# Side-chain replacements in a minibinder for a VOC family protein

A tyrosine lies between two prolines in a loop of the target, a VOC family protein from Actinomycetota. That loop is part of the site occupied by a helical minibinder of 73 residues. All structures and effects described here come from computational prediction, not from measurement.

Target sequence: MGLVIGMDNHDIACLDIEAMYDFYVNTLGMVPAYPFDPREQWFAATAGSTTLYFFRGEGEHLPKAGPDIEHNRPGLESLAFLVADLDKAIAELDGRVEWCGDAETWRHPNGSWFYFRHFYDVEGNKLSLSEAHDIRWS

Starting binder: SVEADLASAIHVYKELTITLSTITDNLSWGLEEREPGDEMMEAWIEQLAEMLVKTSADIAETYAKIVSLAKQL

Modelled complex:
Amino acid sequence: MGLVIGMDNHDIACLDIEAMYDFYVNTLGMVPAYPFDPREQWFAATAGSTTLYFFRGEGEHLPKAGPDIEHNRPGLESLAFLVADLDKAIAELDGRVEWCGDAETWRHPNGSWFYFRHFYDVEGNKLSLSEAHDIRWS
Amino acid sequence: SVEADLASAIHVYKELTITLSTITDNLSWGLEEREPGDEMMEAWIEQLAEMLVKTSADIAETYAKIVSLAKQL
Repeated sequence: MGLVIGMDNHDIACLDIEAMYDFYVNTLGMVPAYPFDPREQWFAATAGSTTLYFFRGEGEHLPKAGPDIEHNRPGLESLAFLVADLDKAIAELDGRVEWCGDAETWRHPNGSWFYFRHFYDVEGNKLSLSEAHDIRWS
Repeated sequence: SVEADLASAIHVYKELTITLSTITDNLSWGLEEREPGDEMMEAWIEQLAEMLVKTSADIAETYAKIVSLAKQL
């Protein structure tokens, strides 16, 4: 048994709290964890077992991560959001988000497979919509 | 396969039920803490109520899929 028992909250620094709130809550449908007050310069939102915390920072964003991970700067690459039906989610978001390439399939040797597509939030952070199939280890 | 599709549907169902629990807990807290003139609290309660309706519908749809797949085993 490992020392850690699960993933907890993830923090995201951002420049425009109000725009990020609108994107993650109103566009992606995450559940706001507390009444939104843009003057407080933070918010949190939840989907399933995961909570994201957003805090206003004052730095500059790094260049957007491109579609080819081999050419991107090392580090945390993207966040993946679970969807029940990727094609339906793409249709819902088309014209409302900046896509990072086309939908892709990745097949694990153990029979599991993932159908996913990358996109960006309003501040250029790389995200993914993911439909997971034959999950034999989760 | 039917088994694989069932496992995937159960995974989606579990995540949706956690989301529903979050919505209902937050809604319960908001209703207890609301005060006259708190526009931000009222907006949040309204958002939660709308999300409750949507999430409940998604759960019902996923449950029907699970039942259908389970009958094929």

The binder's first helix runs past target residues 132–135, Leu82, Ala84, Gly48 and Ser49. Its second helix meets the loop around target Tyr34. Each design is built on and compared with the current lead, initially the starting binder.

## M41Y/W44L

This design is a far poorer predicted binder. In the second helix, Tyr41 rests on target Pro35 as methionine did. Binder Trp44 lay along target Pro32, Ala33, Tyr34 and Pro35 and hydrogen-bonded to the Pro32 backbone, whereas leucine loses that bond and the Ala33 contact. Binder Glu15 also loses its bond to the target Ser49 backbone. Small gains elsewhere do not compensate, though the two replacements cannot be judged separately.

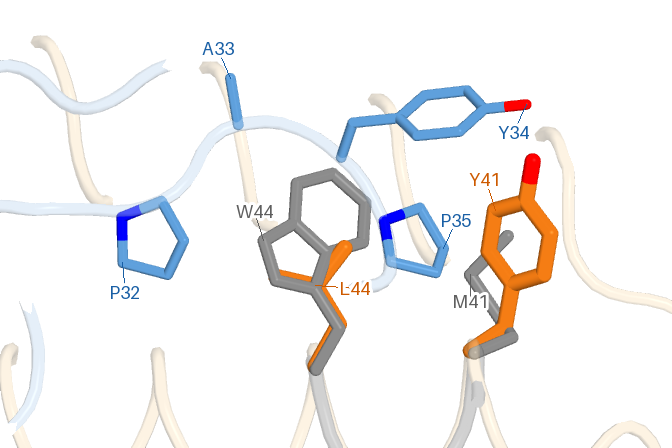
M41Y/W44L beside target Pro32 to Pro35, with old side chains in gray, new ones in orange and target residues in blue. These views use one predicted model apiece and draw its polar contacts as dashes; some don't hold up in repeat predictions, and the text doesn't count them.

## I18L/M40K

The pair leaves predicted binding about the same. Leu18, in the first helix, covers target Gly48 and Ser49 just as its isomer did. Lys40, in the second, keeps methionine's contact with target Asp37 but brings its positive charge near target Arg39, which may offset any attraction to the aspartate.

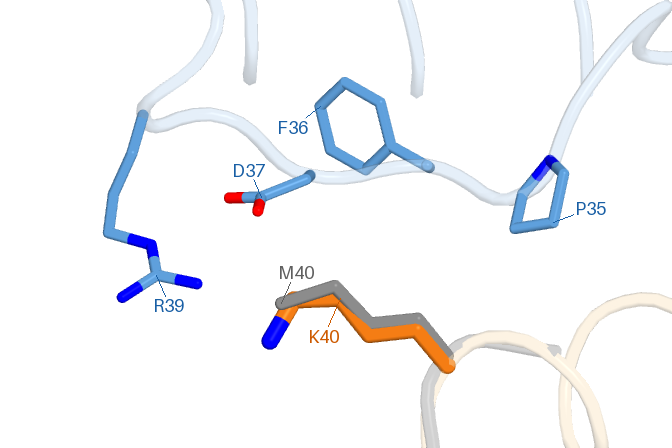
M40K with target Pro35, Phe36, Asp37 and Arg39.

## I23V/W44N

Together these replacements are computed to be highly unfavorable. The model cannot place the binder reliably, so there are no new contacts to interpret. Both shrink a side chain: Ile23 lay against target Val31, and Trp44 covered the adjoining loop.

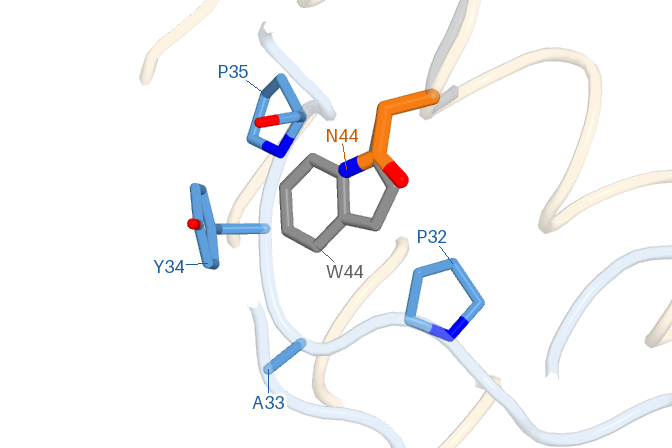
W44N with target Pro32 to Pro35.

## Q47D

Aspartate at position 47 gives a poorer predicted binder. The glutamine reaches from the second helix to hydrogen-bond with target Tyr21, while aspartate only grazes that residue. The shorter side chain probably cannot span the gap.

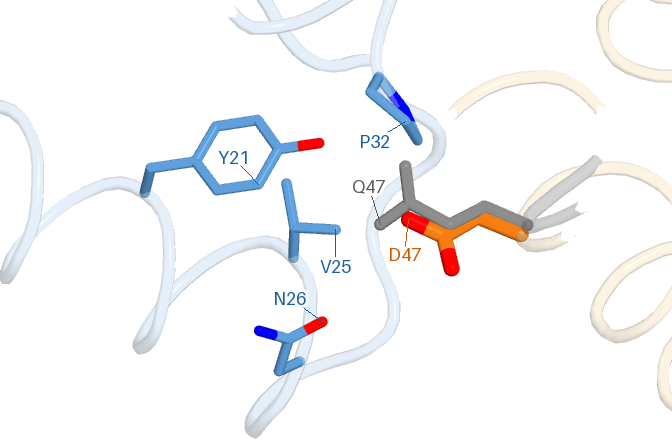
Q47D with target Tyr21, Val25, Asn26 and Pro32.

## H11R/W44R

The result is a much poorer predicted binder, with no dependable placement on the target. Binder His11 had touched target Leu82 and Ile135. At position 44, a flexible, charged side chain seems an ill-suited substitute for a flat ring against prolines, but either replacement could contribute.

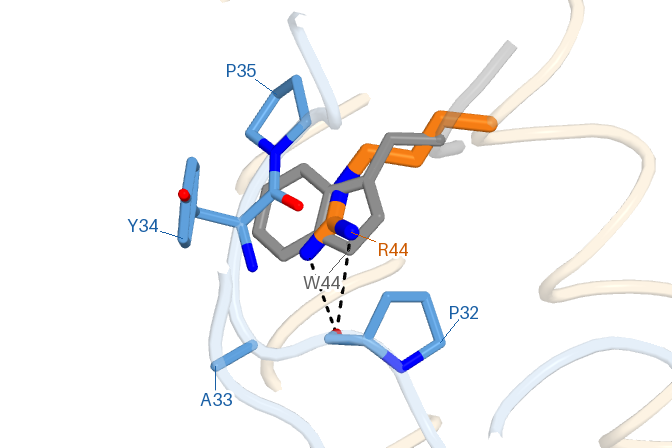
W44R with target Pro32 to Pro35.

## I18L/M51E

This combination is computed to be strongly unfavorable. Leu18 again keeps its contacts with target Gly48 and Ser49. Binder Met51 lay on target Val31 and Pro32, but glutamate leaves them and merely brushes target Gly29. A carboxylate is costly to bury against nonpolar groups, making M51E the likelier cause, although it is not tested alone.

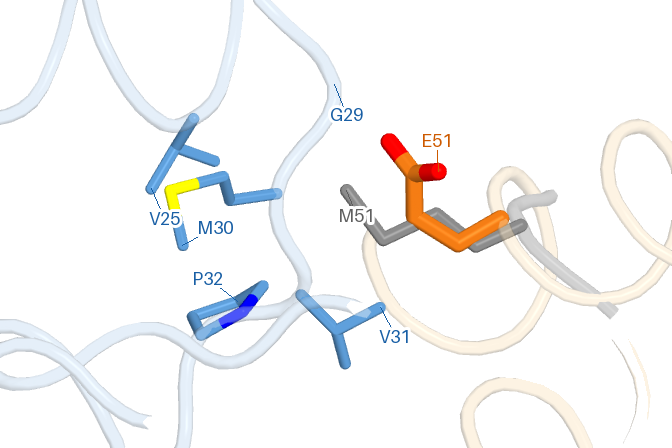
M51E with target Val25 and Gly29 to Pro32.

## M40W

Tryptophan here is computed to be roughly neutral. It keeps methionine's contact with target Asp37 and extends to Pro38. The added contact brings no clear benefit, perhaps because this charged stretch of loop offers little nonpolar surface to bury.

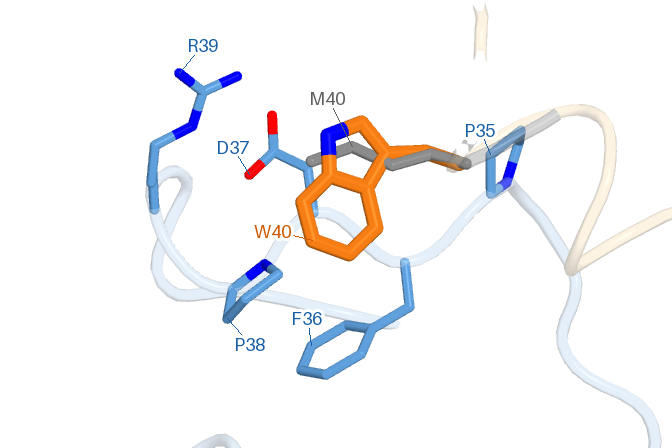
M40W with target Pro35 to Arg39.

## Q47M/M51F

The design is a poorer predicted binder. Met47 leans on target Pro32 and gives up glutamine's hydrogen bond to Tyr21. Phe51 retains target Val31 and Pro32 and spreads onto Gly29 and Met30. Broader nonpolar contact may not repay the lost bond, or the ring may itself fit badly.

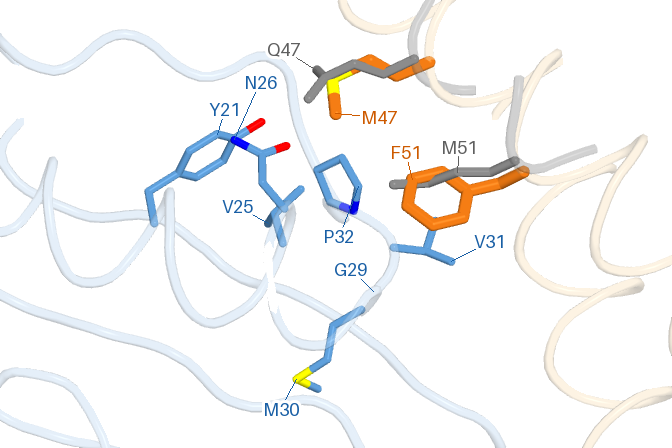
Q47M/M51F with target Tyr21, Val25, Asn26 and Gly29 to Pro32.

## N26Q

Lengthening binder Asn26 is computed to be unfavorable. From the first helix, asparagine lightly touches target Val31, Pro32 and Ala33, whereas glutamine settles against Ala33. These contacts do not explain the decline.

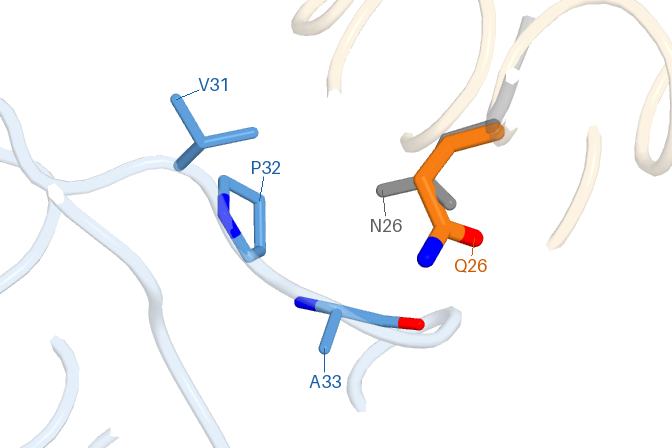
N26Q with target Val31, Pro32 and Ala33.

## A4P

Proline makes no appreciable difference to predicted binding. It contacts target Asp134 as alanine did. Proline disrupts the middle of a helix but is often tolerated in the first turn, which may be why it is accepted here.

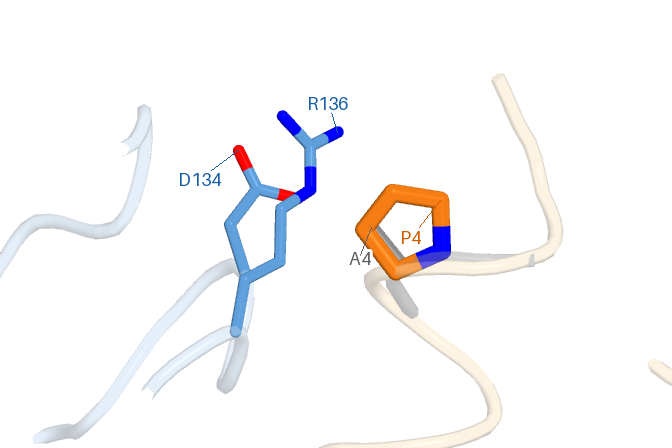
A4P with target Asp134 and Arg136.

## M40W/L48F

This design is a far poorer predicted binder, and its position on the target is uncertain. Binder Leu48, in the second helix, had only skimmed target Val31 and Pro32. Since M40W alone is neutral, the loss points to Phe48, possibly through crowding of the interface or the binder's own core.

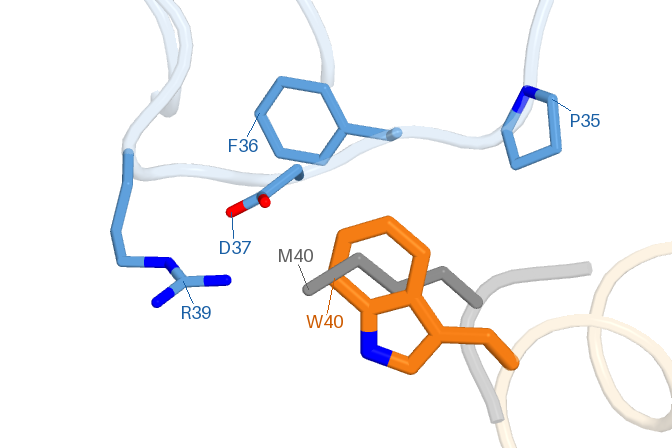
M40W with target Pro35, Phe36, Asp37 and Arg39.

## W44I

On its own, this replacement is computed to be severely unfavorable, and no trustworthy complex emerges. Isoleucine is hydrophobic, but it lacks both the broad ring that covered target Pro32 to Pro35 and the ring NH that can bond to the Pro32 backbone. Hydrophobicity alone appears insufficient at position 44.

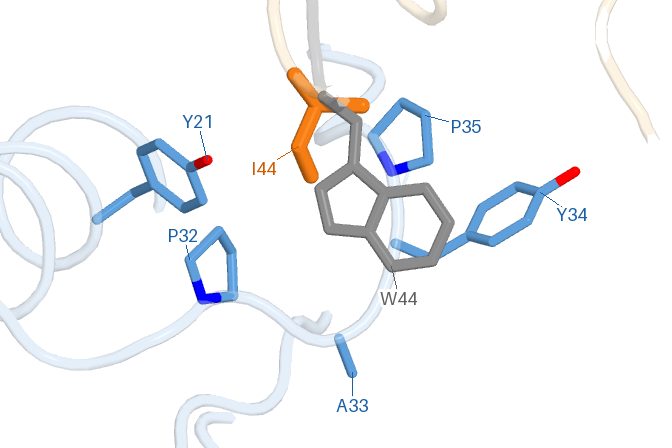
W44I with target Tyr21 and Pro32 to Pro35.

## W29R

Arginine at position 29 makes a better predicted binder. The tryptophan, in the first helix, rested against target Tyr34. Arginine instead hydrogen-bonds to the backbone of target Ala33, and binder Gln47 gains a bond to target Asn26. A long hydrogen-bond donor plausibly suits the loop's available backbone oxygen better than a ring suits this side of Tyr34. The design becomes the current lead.

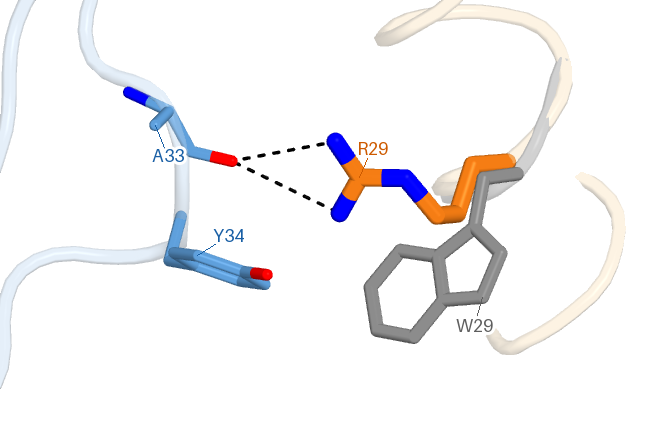
W29R with target Ala33 and Tyr34.

## W44V

Added to the lead carrying Arg29, valine gives a much poorer predicted binder. It still touches target Pro32 and Pro35, but loses Ala33, Tyr34 and the backbone hydrogen bond. Binder Gln47 also loses its bond to target Tyr21, suggesting that the tryptophan helps hold neighboring contacts in place.

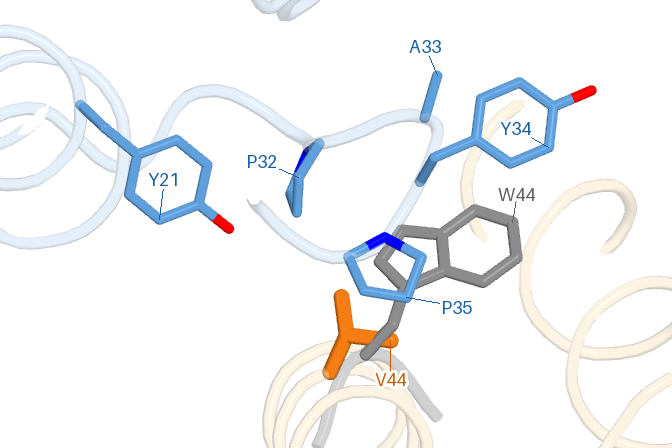
W44V with target Tyr21 and Pro32 to Pro35.

## H11R/I18L

These replacements are computed to be favorable. Arg11 keeps histidine's contact with target Leu82 and adds a hydrogen bond to the His133 backbone. Leu18 stays on target Gly48 and Ser49, while contact with target Asp134 passes from binder Ala4 to Ala7. The new bond is a plausible source of the gain, although neither replacement is tested alone. Both join Arg29 in the current lead.

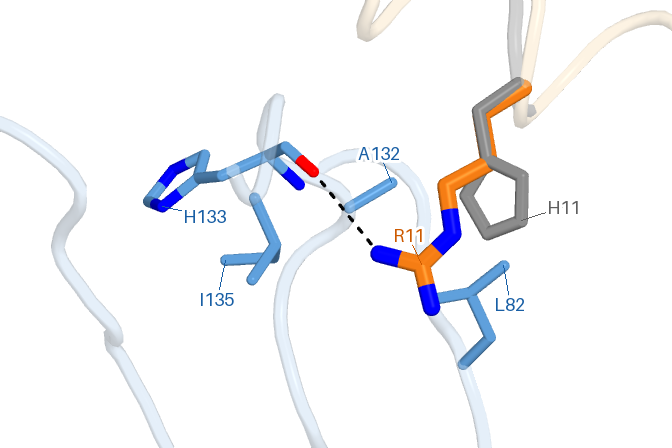
H11R with target Leu82, Ala132, His133 and Ile135.

## R29W/Q47N

The pair yields a far poorer predicted binder. Restored Trp29 returns to target Tyr34 and forfeits the Ala33 backbone bond. Asn47 is an amide like glutamine but shorter, and only skims target Tyr21 and Asn26, bonding to neither. Binder Arg11 also loses its bond to target His133, and Ala7 its contact with Asp134. Both replacements probably contribute, since one reverses an earlier gain and the other repeats the shortening seen in Q47D.

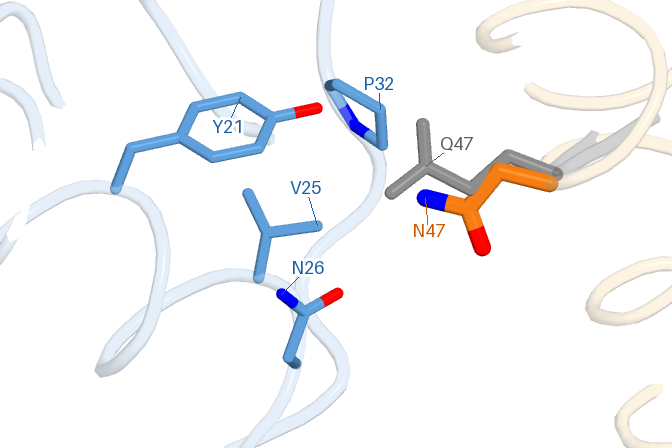
Q47N with target Tyr21, Val25, Asn26 and Pro32.

## The resulting design

The best design overall carries H11R/I18L/W29R. It is a better predicted binder than the starting sequence, and its interface is modelled with confidence.

Final binder: SVEADLASAIRVYKELTLTLSTITDNLSRGLEEREPGDEMMEAWIEQLAEMLVKTSADIAETYAKIVSLAKQL

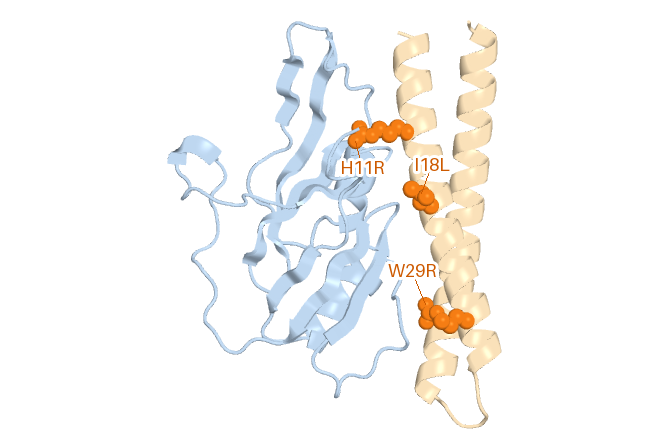
The final complex, with the target in pale blue, the binder in pale orange and the side chains changed by H11R/I18L/W29R as orange spheres.

## What this target wants from a binder

The predictions favor tryptophan at binder position 44 above all, covering target Pro32 to Pro35 and bonding to the loop backbone. Every design that replaces it is a far poorer predicted binder. Nearby, they favor glutamine at 47, long and polar enough to reach target Tyr21 and Asn26, and nonpolar methionine at 51 against Val31 and Pro32.

Along the first helix, the predictions favor hydrogen bonds to the target's backbone. Arg29 reaches Ala33, and Arg11, introduced with Leu18, reaches His133. Binder Ser8, Glu15 and Thr19 bond to target Asp134, Ser49 and Gly48 respectively, but are never varied. Binder Asn26, which bonds to the Pro32 backbone in the final complex, is preferred to glutamine.

Positions 4 and 40 tolerate the replacements tried, and position 18 appears to accept leucine or isoleucine. The changes to avoid are replacing Trp44, shortening Gln47 and, less certainly, putting an acid at 51 or a bulky ring at 48.